Minibinder variants against a bacterial rubrerythrin-domain protein

The target was a bacterial protein containing a rubrerythrin diiron-binding domain, and its sequence here may cover only one domain. The site was a largely hydrophobic surface of helices and loops, bordered by polar and charged side chains.

Target sequence: MLAVVRRDEKHMKRDFASLTSQEALHVAIFIEERNAEIYYQFAEMFAGFGEAESLEIAATFWDMAAEERQHGTLLQKRYFDRYGTRPCAVTEEDVNDFIELPRLENGELFTFSRLKVGRSPREMALEIAIAAEQNAARYYTRLSETTKEPEMRELYRELMTFEASHSDGLEKKLADARRTSGGTKLA

Starting minibinder, 88 residues: SALLRALTEEAIEEFEAFDAANPPPGAFSPAAPRRARKLIKFTRKLYRRLKKRVEDEVDDPDEAADIIKAVAVVLLSLFLFYLFKQFQ

Modelled complex:
Amino acid sequence: MLAVVRRDEKHMKRDFASLTSQEALHVAIFIEERNAEIYYQFAEMFAGFGEAESLEIAATFWDMAAEERQHGTLLQKRYFDRYGTRPCAVTEEDVNDFIELPRLENGELFTFSRLKVGRSPREMALEIAIAAEQNAARYYTRLSETTKEPEMRELYRELMTFEASHSDGLEKKLADARRTSGGTKLA
Amino acid sequence: SALLRALTEEAIEEFEAFDAANPPPGAFSPAAPRRARKLIKFTRKLYRRLKKRVEDEVDDPDEAADIIKAVAVVLLSLFLFYLFKQFQ
């Protein structure tokens, strides 16, 4: 796993065109590792609560975490093959410039009135995962359109397609979860 | 129910205290997996504690089961929110 070296105290938003090939690949590795972490943590928590539907969702997120880890490993190997162990100055703020993060409205979710009407935890987790997959697909789309090296361009197209297919699969699970959630919604 | 409301308010306060003591690191910080593991452990301990209180205070097993399910939903929602903060 490539580490972020340090955080600048003030950060100016970078233009996408300013990314070098090395930086773009480093950001891709961060995306895959972050998504794997999200899915792993979802799986752990749903499995801990032990209901049959929770275990089914946990298994889904376990599988997704494993797939994202495989993508991260592939990208790390390509990074090593091309750049060795050379560092680049990709920061957390750089990643945030190029990848939109899903948002949850804090105060509205946890007021008592919202606890009576709301999304189930399964719906919340699926919505977050869908947004993460769509954001990754958009990033890889941009890379596939701007990357000059054919081998890397094709890799980014494959990842773009994979993330979009994942998003479609998760949308189906979300629709199923919405149909079965009538008794568990937060008000 | 008054009990569910009280447990929900306690859970919110407990998670706010956790967050203050364990502020979210950056999304790609090495500290993020460590905080996530602490958050999982914290959430599970809180669930066991609140579940036991419901079992001790609610005589009707069907009512207790319903309240425990609602508590689980609250805790999972809070967990997802505070886990997600470290990926912002």

All structures and outcomes were computed predictions, not laboratory measurements. Each trial made one swap in the binder and compared it with the reference, the best design up to that point. Only swaps that improved on the reference were carried forward.

1. Ala36Thr changed a helix 2 residue that rested against target Gln41. On this prediction, the swap would make binding much weaker. The variant could not be placed reliably on the target. Threonine's branch close to the backbone may have crowded a tight spot or strained the helix.

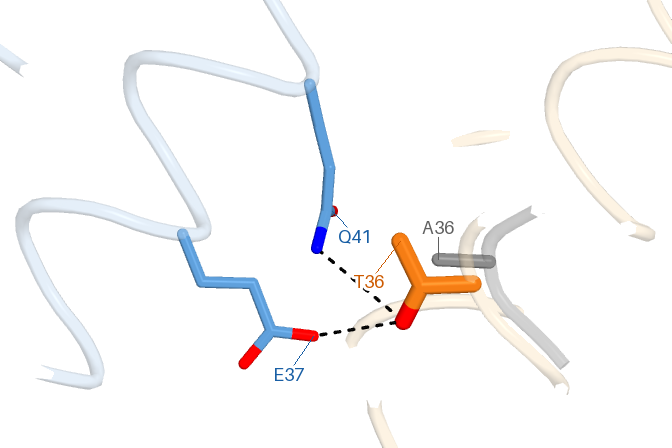
Ala36Thr beside target Glu37 and Gln41, with the old side chain gray, the new one orange and target residues blue. Dashes in these pictures mark polar contacts in a single prediction; some don't hold up in repeat predictions, and the text doesn't count them.

2. Ala36Leu put a longer, hydrophobic side chain at the same contact with target Gln41. Per the model, it probably lowered affinity, and no dependable complex emerged. Both replacements were larger than alanine, suggesting limited room; leucine may have cost less because it suits a helix better than threonine.

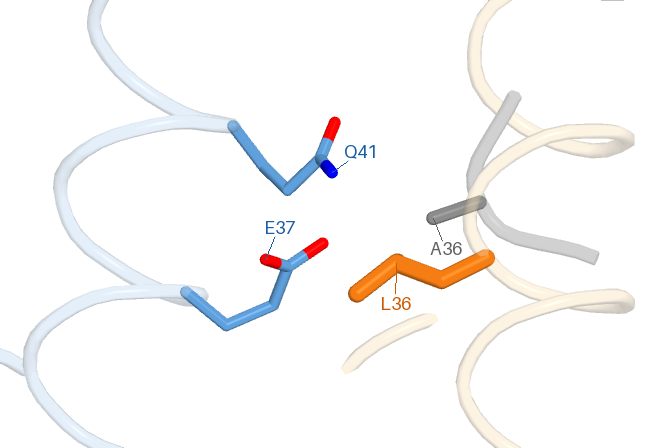
Ala36Leu beside target Glu37 and Gln41.

3. Phe28Tyr added a hydroxyl to a loop residue that lay against target Phe30, Arg34 and Val95. Versus the reference, the variant was predicted to bind more weakly. Its placement was uncertain, but the hydroxyl may have entered a mostly nonpolar patch without finding a hydrogen-bond partner.

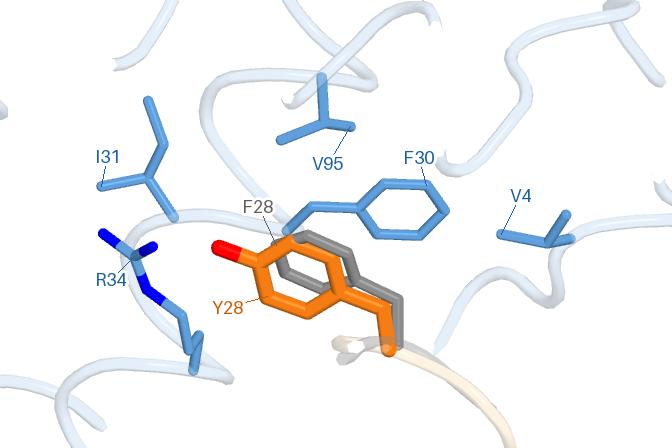
Phe28Tyr laid onto the reference pose, with target Phe30, Ile31, Arg34 and Val95.

4. Leu76Tyr replaced a helix 3 residue nestled among target Met45, Phe46, Phe49 and Pro121. The prediction was that this would weaken binding. The new contacts could not be read with confidence. Burying a polar hydroxyl among these hydrophobic side chains was a plausible cost.

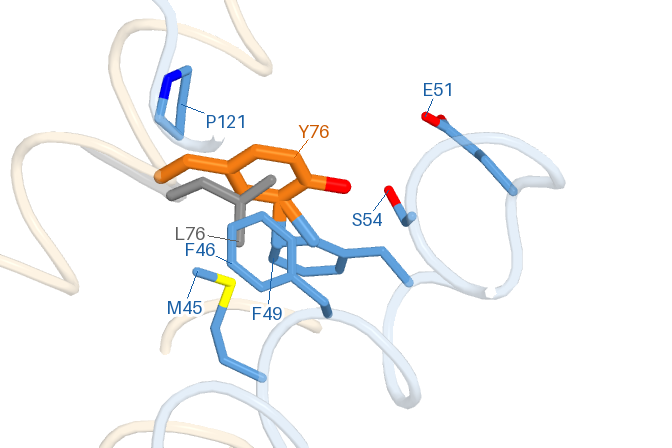
Leu76Tyr among target Met45, Phe46, Phe49 and Pro121.

5. Phe81Gln exchanged a helix 3 ring that touched target Asn106 and Phe110 for an amide. Per the model, affinity probably changed little. Gln81 hydrogen-bonded to the backbone of target Phe110, while binder Arg5 lost contact with target Phe112. The new bond may have offset the lost packing.

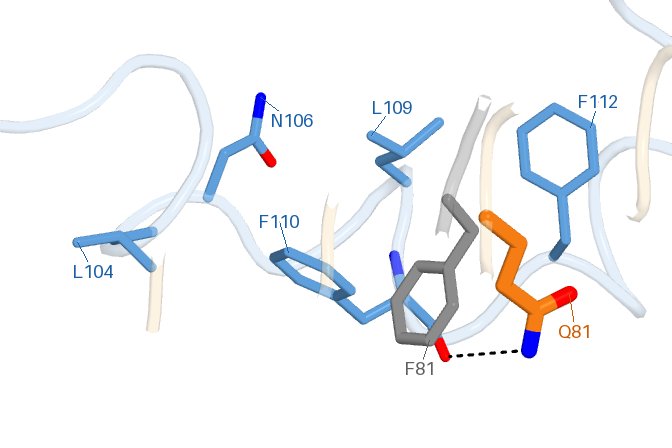
Phe81Gln near target Asn106, Phe110 and Phe112.

6. Arg44Val removed a helix 2 side chain that formed a salt bridge with target Glu44 and a hydrogen bond to its backbone. The variant was expected to bind less tightly than the reference. No reliable bound arrangement was found, probably because short, uncharged valine could supply neither interaction.

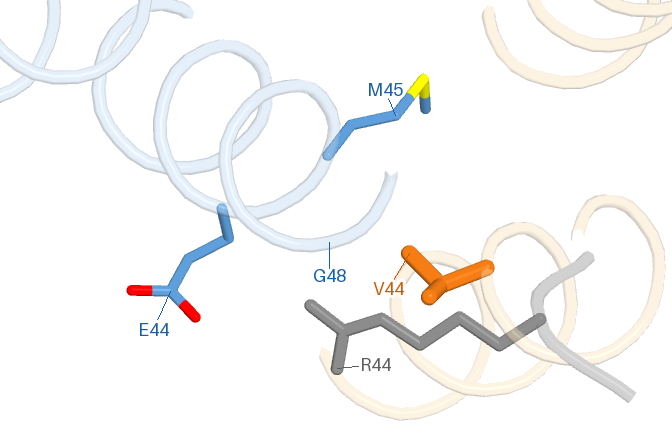
Binder Arg44Val opposite target Glu44, Met45 and Gly48.

7. Phe84Arg introduced a charge where helix 3 met target Leu104 and Ile128. On this prediction, the swap would make binding far weaker. The model could not settle the binder on the target. Arginine likely paid heavily for shedding water against these aliphatic side chains.

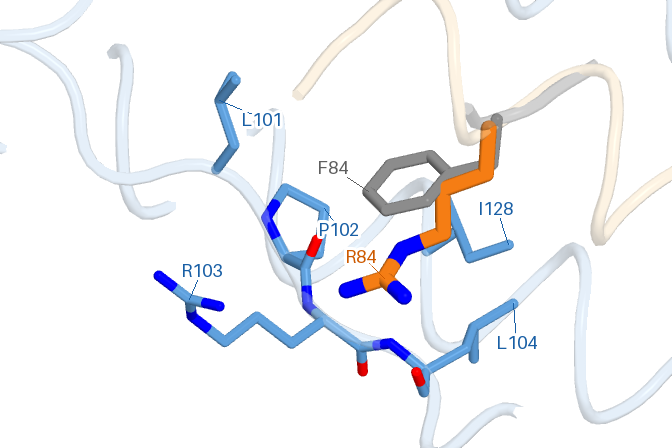
Phe84Arg laid onto the reference pose, with target Leu101, Leu104 and Ile128.

8. Leu75Phe enlarged a helix 3 residue that had no consistent contact with the target. Per the model, it probably reduced affinity. The resulting complex was uncertain, and the contacts did not explain the loss. The ring might have disturbed the binder's own packing.

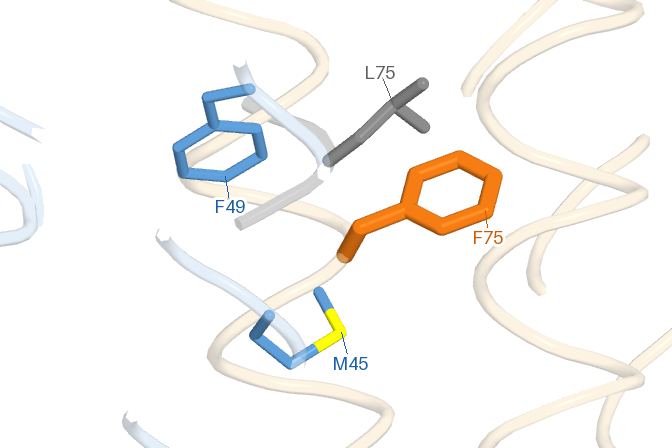
Leu75Phe near target Met45 and Phe49.

9. Arg5Thr shortened a helix 1 residue that leaned on target Phe112. Variant and reference were predicted to bind about equally. Thr5 made no lasting target contact, and binder Ile40 lost touch with target Met45. The arginine's contact therefore seemed to contribute little.

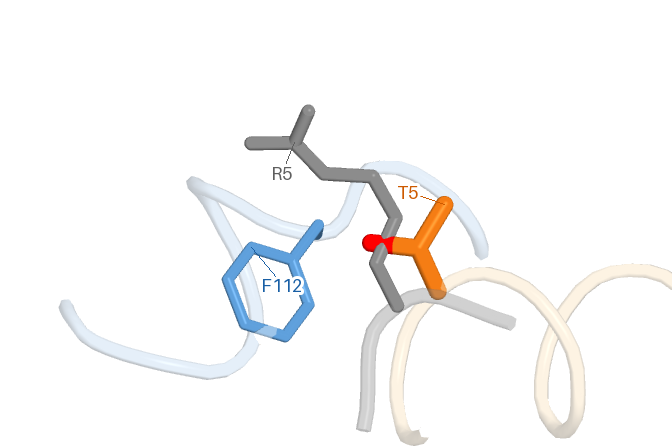
Arg5Thr beside target Phe112.

10. Ile40Thr put a smaller, polar residue where helix 2 touched target Gln41, Glu44 and Met45. On this prediction, the swap would strengthen binding, and the variant became the reference. Thr40 hydrogen-bonded to target Gln41 and still met Met45. Binder Phe28 gained contact with target Thr91, while binder Arg44 lost its bond to the target Glu44 backbone. Threonine probably suited this mixed surface by offering a hydroxyl to the amide and a methyl to the methionine.

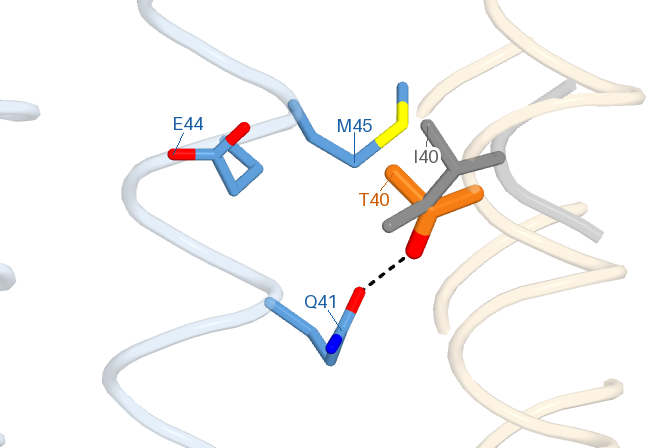
Ile40Thr against target Gln41, Glu44 and Met45.

11. Gly26Arg added a long, charged side chain at a loop position that only grazed target Glu92. Modelled affinity was about unchanged. Arg26 met target Asn96 and formed a salt bridge with Asp97. Binder Phe28 traded target Thr91 for Arg34, Val95 and Asn96, while binder Ala27 lost target Phe30 and its backbone hydrogen bond to Glu92. The gains and losses apparently cancelled.

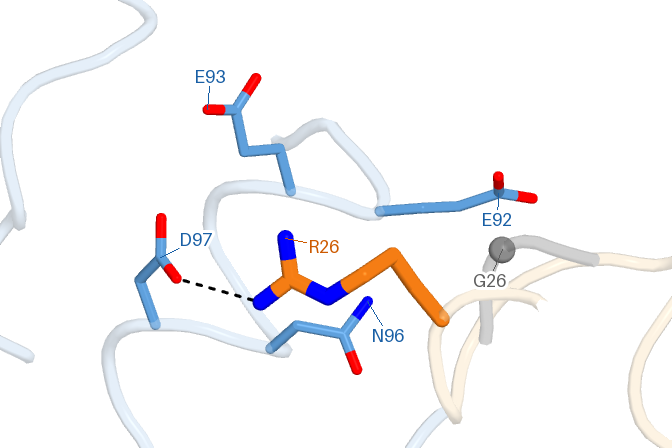
Gly26Arg near target Glu92, Asn96 and Asp97.

12. Phe28Asp replaced the loop residue that now touched target Phe30, Thr91 and Glu92, with a backbone hydrogen bond to the last. Versus the reference, predicted binding was far weaker, and no trustworthy pose remained. Aspartate lacked the ring's nonpolar surface, and its charge may have been repelled by target Glu92.

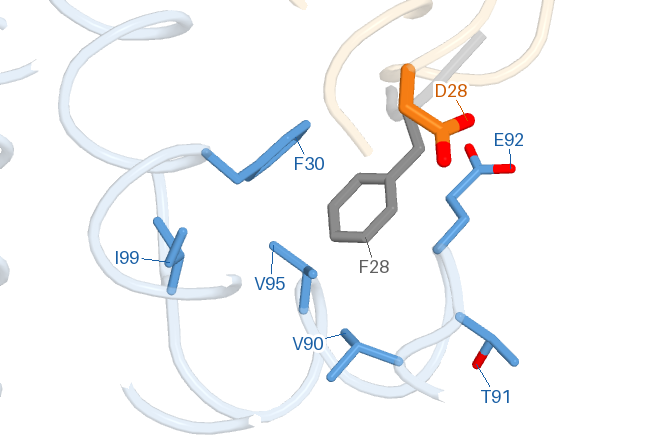
Phe28Asp among target Phe30, Thr91, Glu92 and Val95.

13. Ala72Gln lengthened a helix 3 residue that sat against target Phe49. The prediction was for stronger binding, so the swap joined Ile40Thr in the reference. Gln72 kept that contact and hydrogen-bonded to target Glu51, which also gained a salt bridge with binder Lys69. Binder Arg44 regained its bond to the target Glu44 backbone, and binder Phe28 reached target Val95. Glutamine's length likely let it span the aromatic patch and its polar edge.

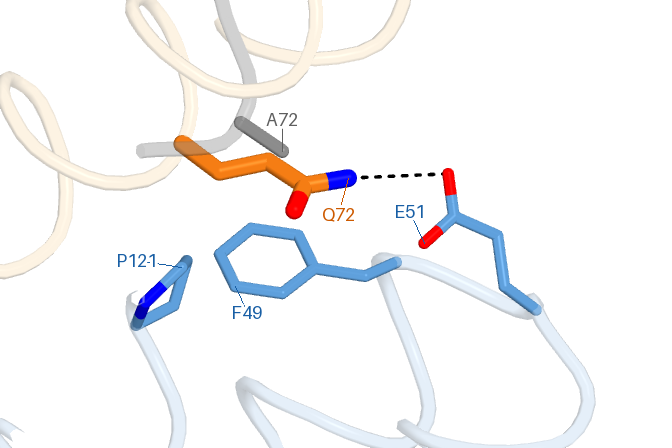
Ala72Gln beside target Phe49, Glu51 and Pro121.

14. Leu76Phe placed a ring where leucine now touched target Phe46, Pro121 and Met124. Per the model, it probably raised affinity greatly, and it was carried into the reference. Phe76 kept those partners and added target Phe42, Met45, Phe49 and Ala125. Binder Phe79, Leu80 and Phe84 gained contacts with target Phe42, Met124 and Leu101, respectively. The ring seemed to fill the pocket more fully than leucine, without the hydroxyl of the tyrosine tried in an earlier reference.

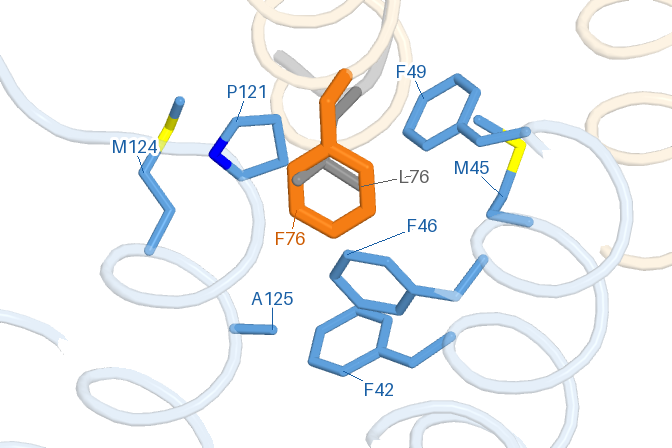
Leu76Phe among target Phe42, Met45, Phe46, Phe49, Pro121, Met124 and Ala125.

15. Ala27Tyr enlarged a loop residue that touched target Phe30 and Glu92, with a backbone hydrogen bond to the latter. The variant was computed to bind about as well as the reference. Tyr27 kept these interactions, reached target Val95 and hydrogen-bonded to Asn96, while binder Phe28 gained a backbone bond to target Glu92. Why the added contacts brought no benefit was unclear.

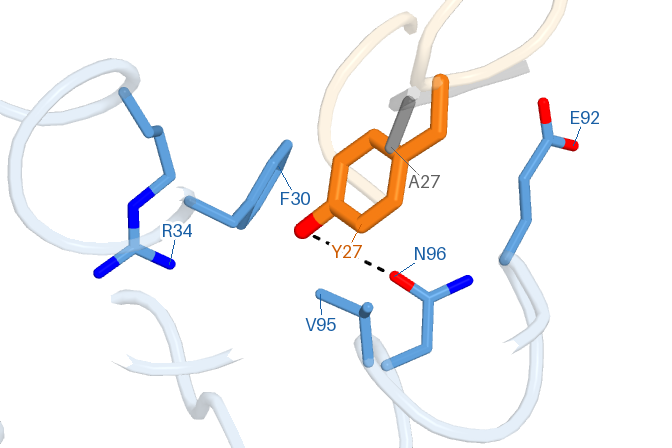
Ala27Tyr near target Phe30, Glu92, Val95 and Asn96.

16. Phe79Tyr added a hydroxyl to a helix 3 ring lying on target Gln41, Phe42 and Met45. On this prediction, binding would be much the same. Tyr79 retained only Phe42 and Met45; binder Pro33 met target Glu37, and binder Ala27 lost its packing against target Glu92. The hydroxyl may have been tolerated because it could still reach water.

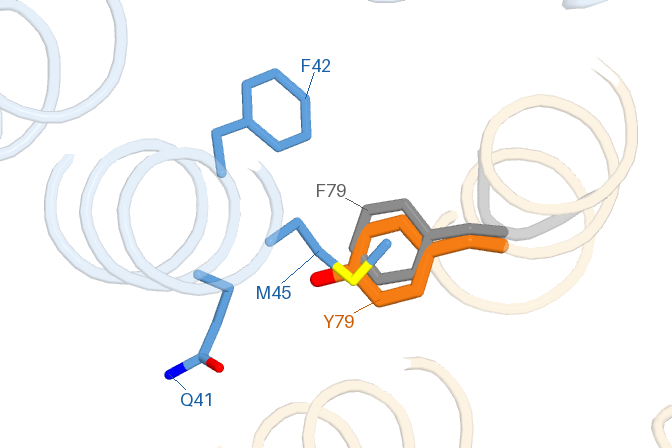
Phe79Tyr against target Gln41, Phe42 and Met45.

17. Phe87Met replaced a ring near the end of helix 3 that contacted target Arg34 and Ile38. Per the model, it probably left affinity about level. Met87 kept only Ile38, suggesting that a flexible hydrophobic side chain sufficed and the Arg34 contact was dispensable.

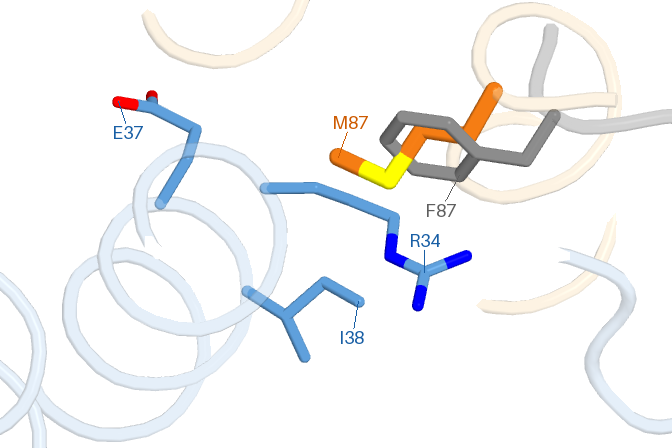
Phe87Met beside target Arg34, Glu37 and Ile38.

18. Phe87Tyr added a hydroxyl to the same ring, next to target Arg34 and Ile38. Variant and reference were predicted to bind similarly. Tyr87 preserved both contacts, and binder Pro33 reached target Glu37. As with methionine, the tolerance suggested a partly exposed position.

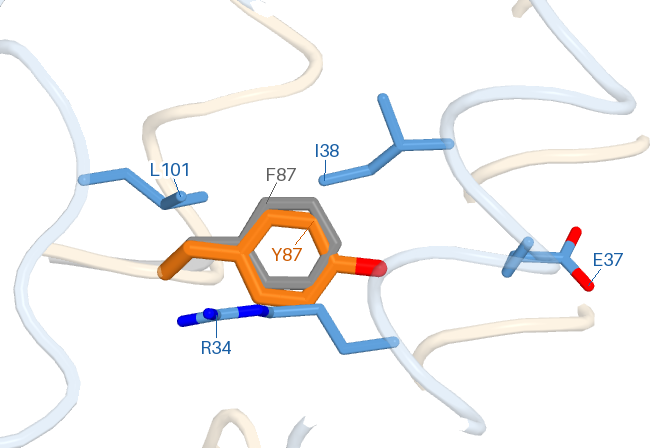
Phe87Tyr beside target Arg34, Glu37, Ile38 and Leu101.

The best design was the variant from trial 14, carrying Ile40Thr, Ala72Gln and Leu76Phe. Its interface was modelled with confidence, and it was predicted to bind far more strongly than the starting design.

Final sequence: SALLRALTEEAIEEFEAFDAANPPPGAFSPAAPRRARKLTKFTRKLYRRLKKRVEDEVDDPDEAADIIKAVQVVLFSLFLFYLFKQFQ

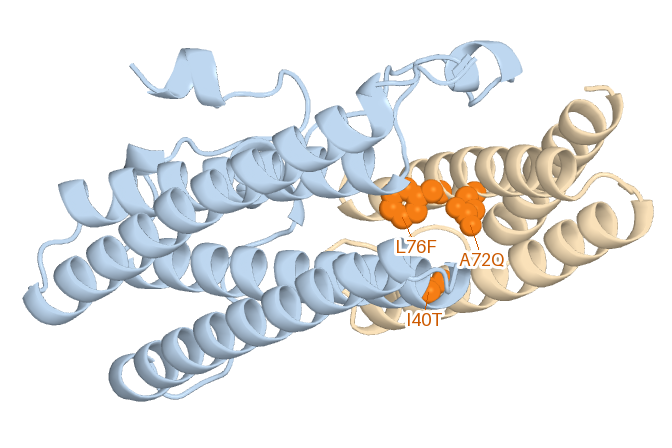
The whole final complex, with the target pale blue, the binder pale orange and the side chains that differ from the start as orange spheres.

Overall, the predictions favored a hydrophobic face on binder helix 3, with Phe76 filling the pocket around target Phe42, Phe46 and Pro121, supported by binder Phe79, Leu80 and Phe84. Binder Phe28 provided a separate nonpolar anchor near target Phe30. Along the border they favored matched polar side chains: Thr40 for target Gln41, Arg44 for target Glu44 and Gln72 for target Glu51, with a small alanine at binder position 36.

Binder positions 5, 26, 27, 79, 81 and 87 tolerated the swaps tried without clear gain, even where contacts were added. The predictions argued against charge at binder positions 28 and 84, a ring hydroxyl at 28 or 76, extra bulk at 36 or 75, and loss of the arginine at 44.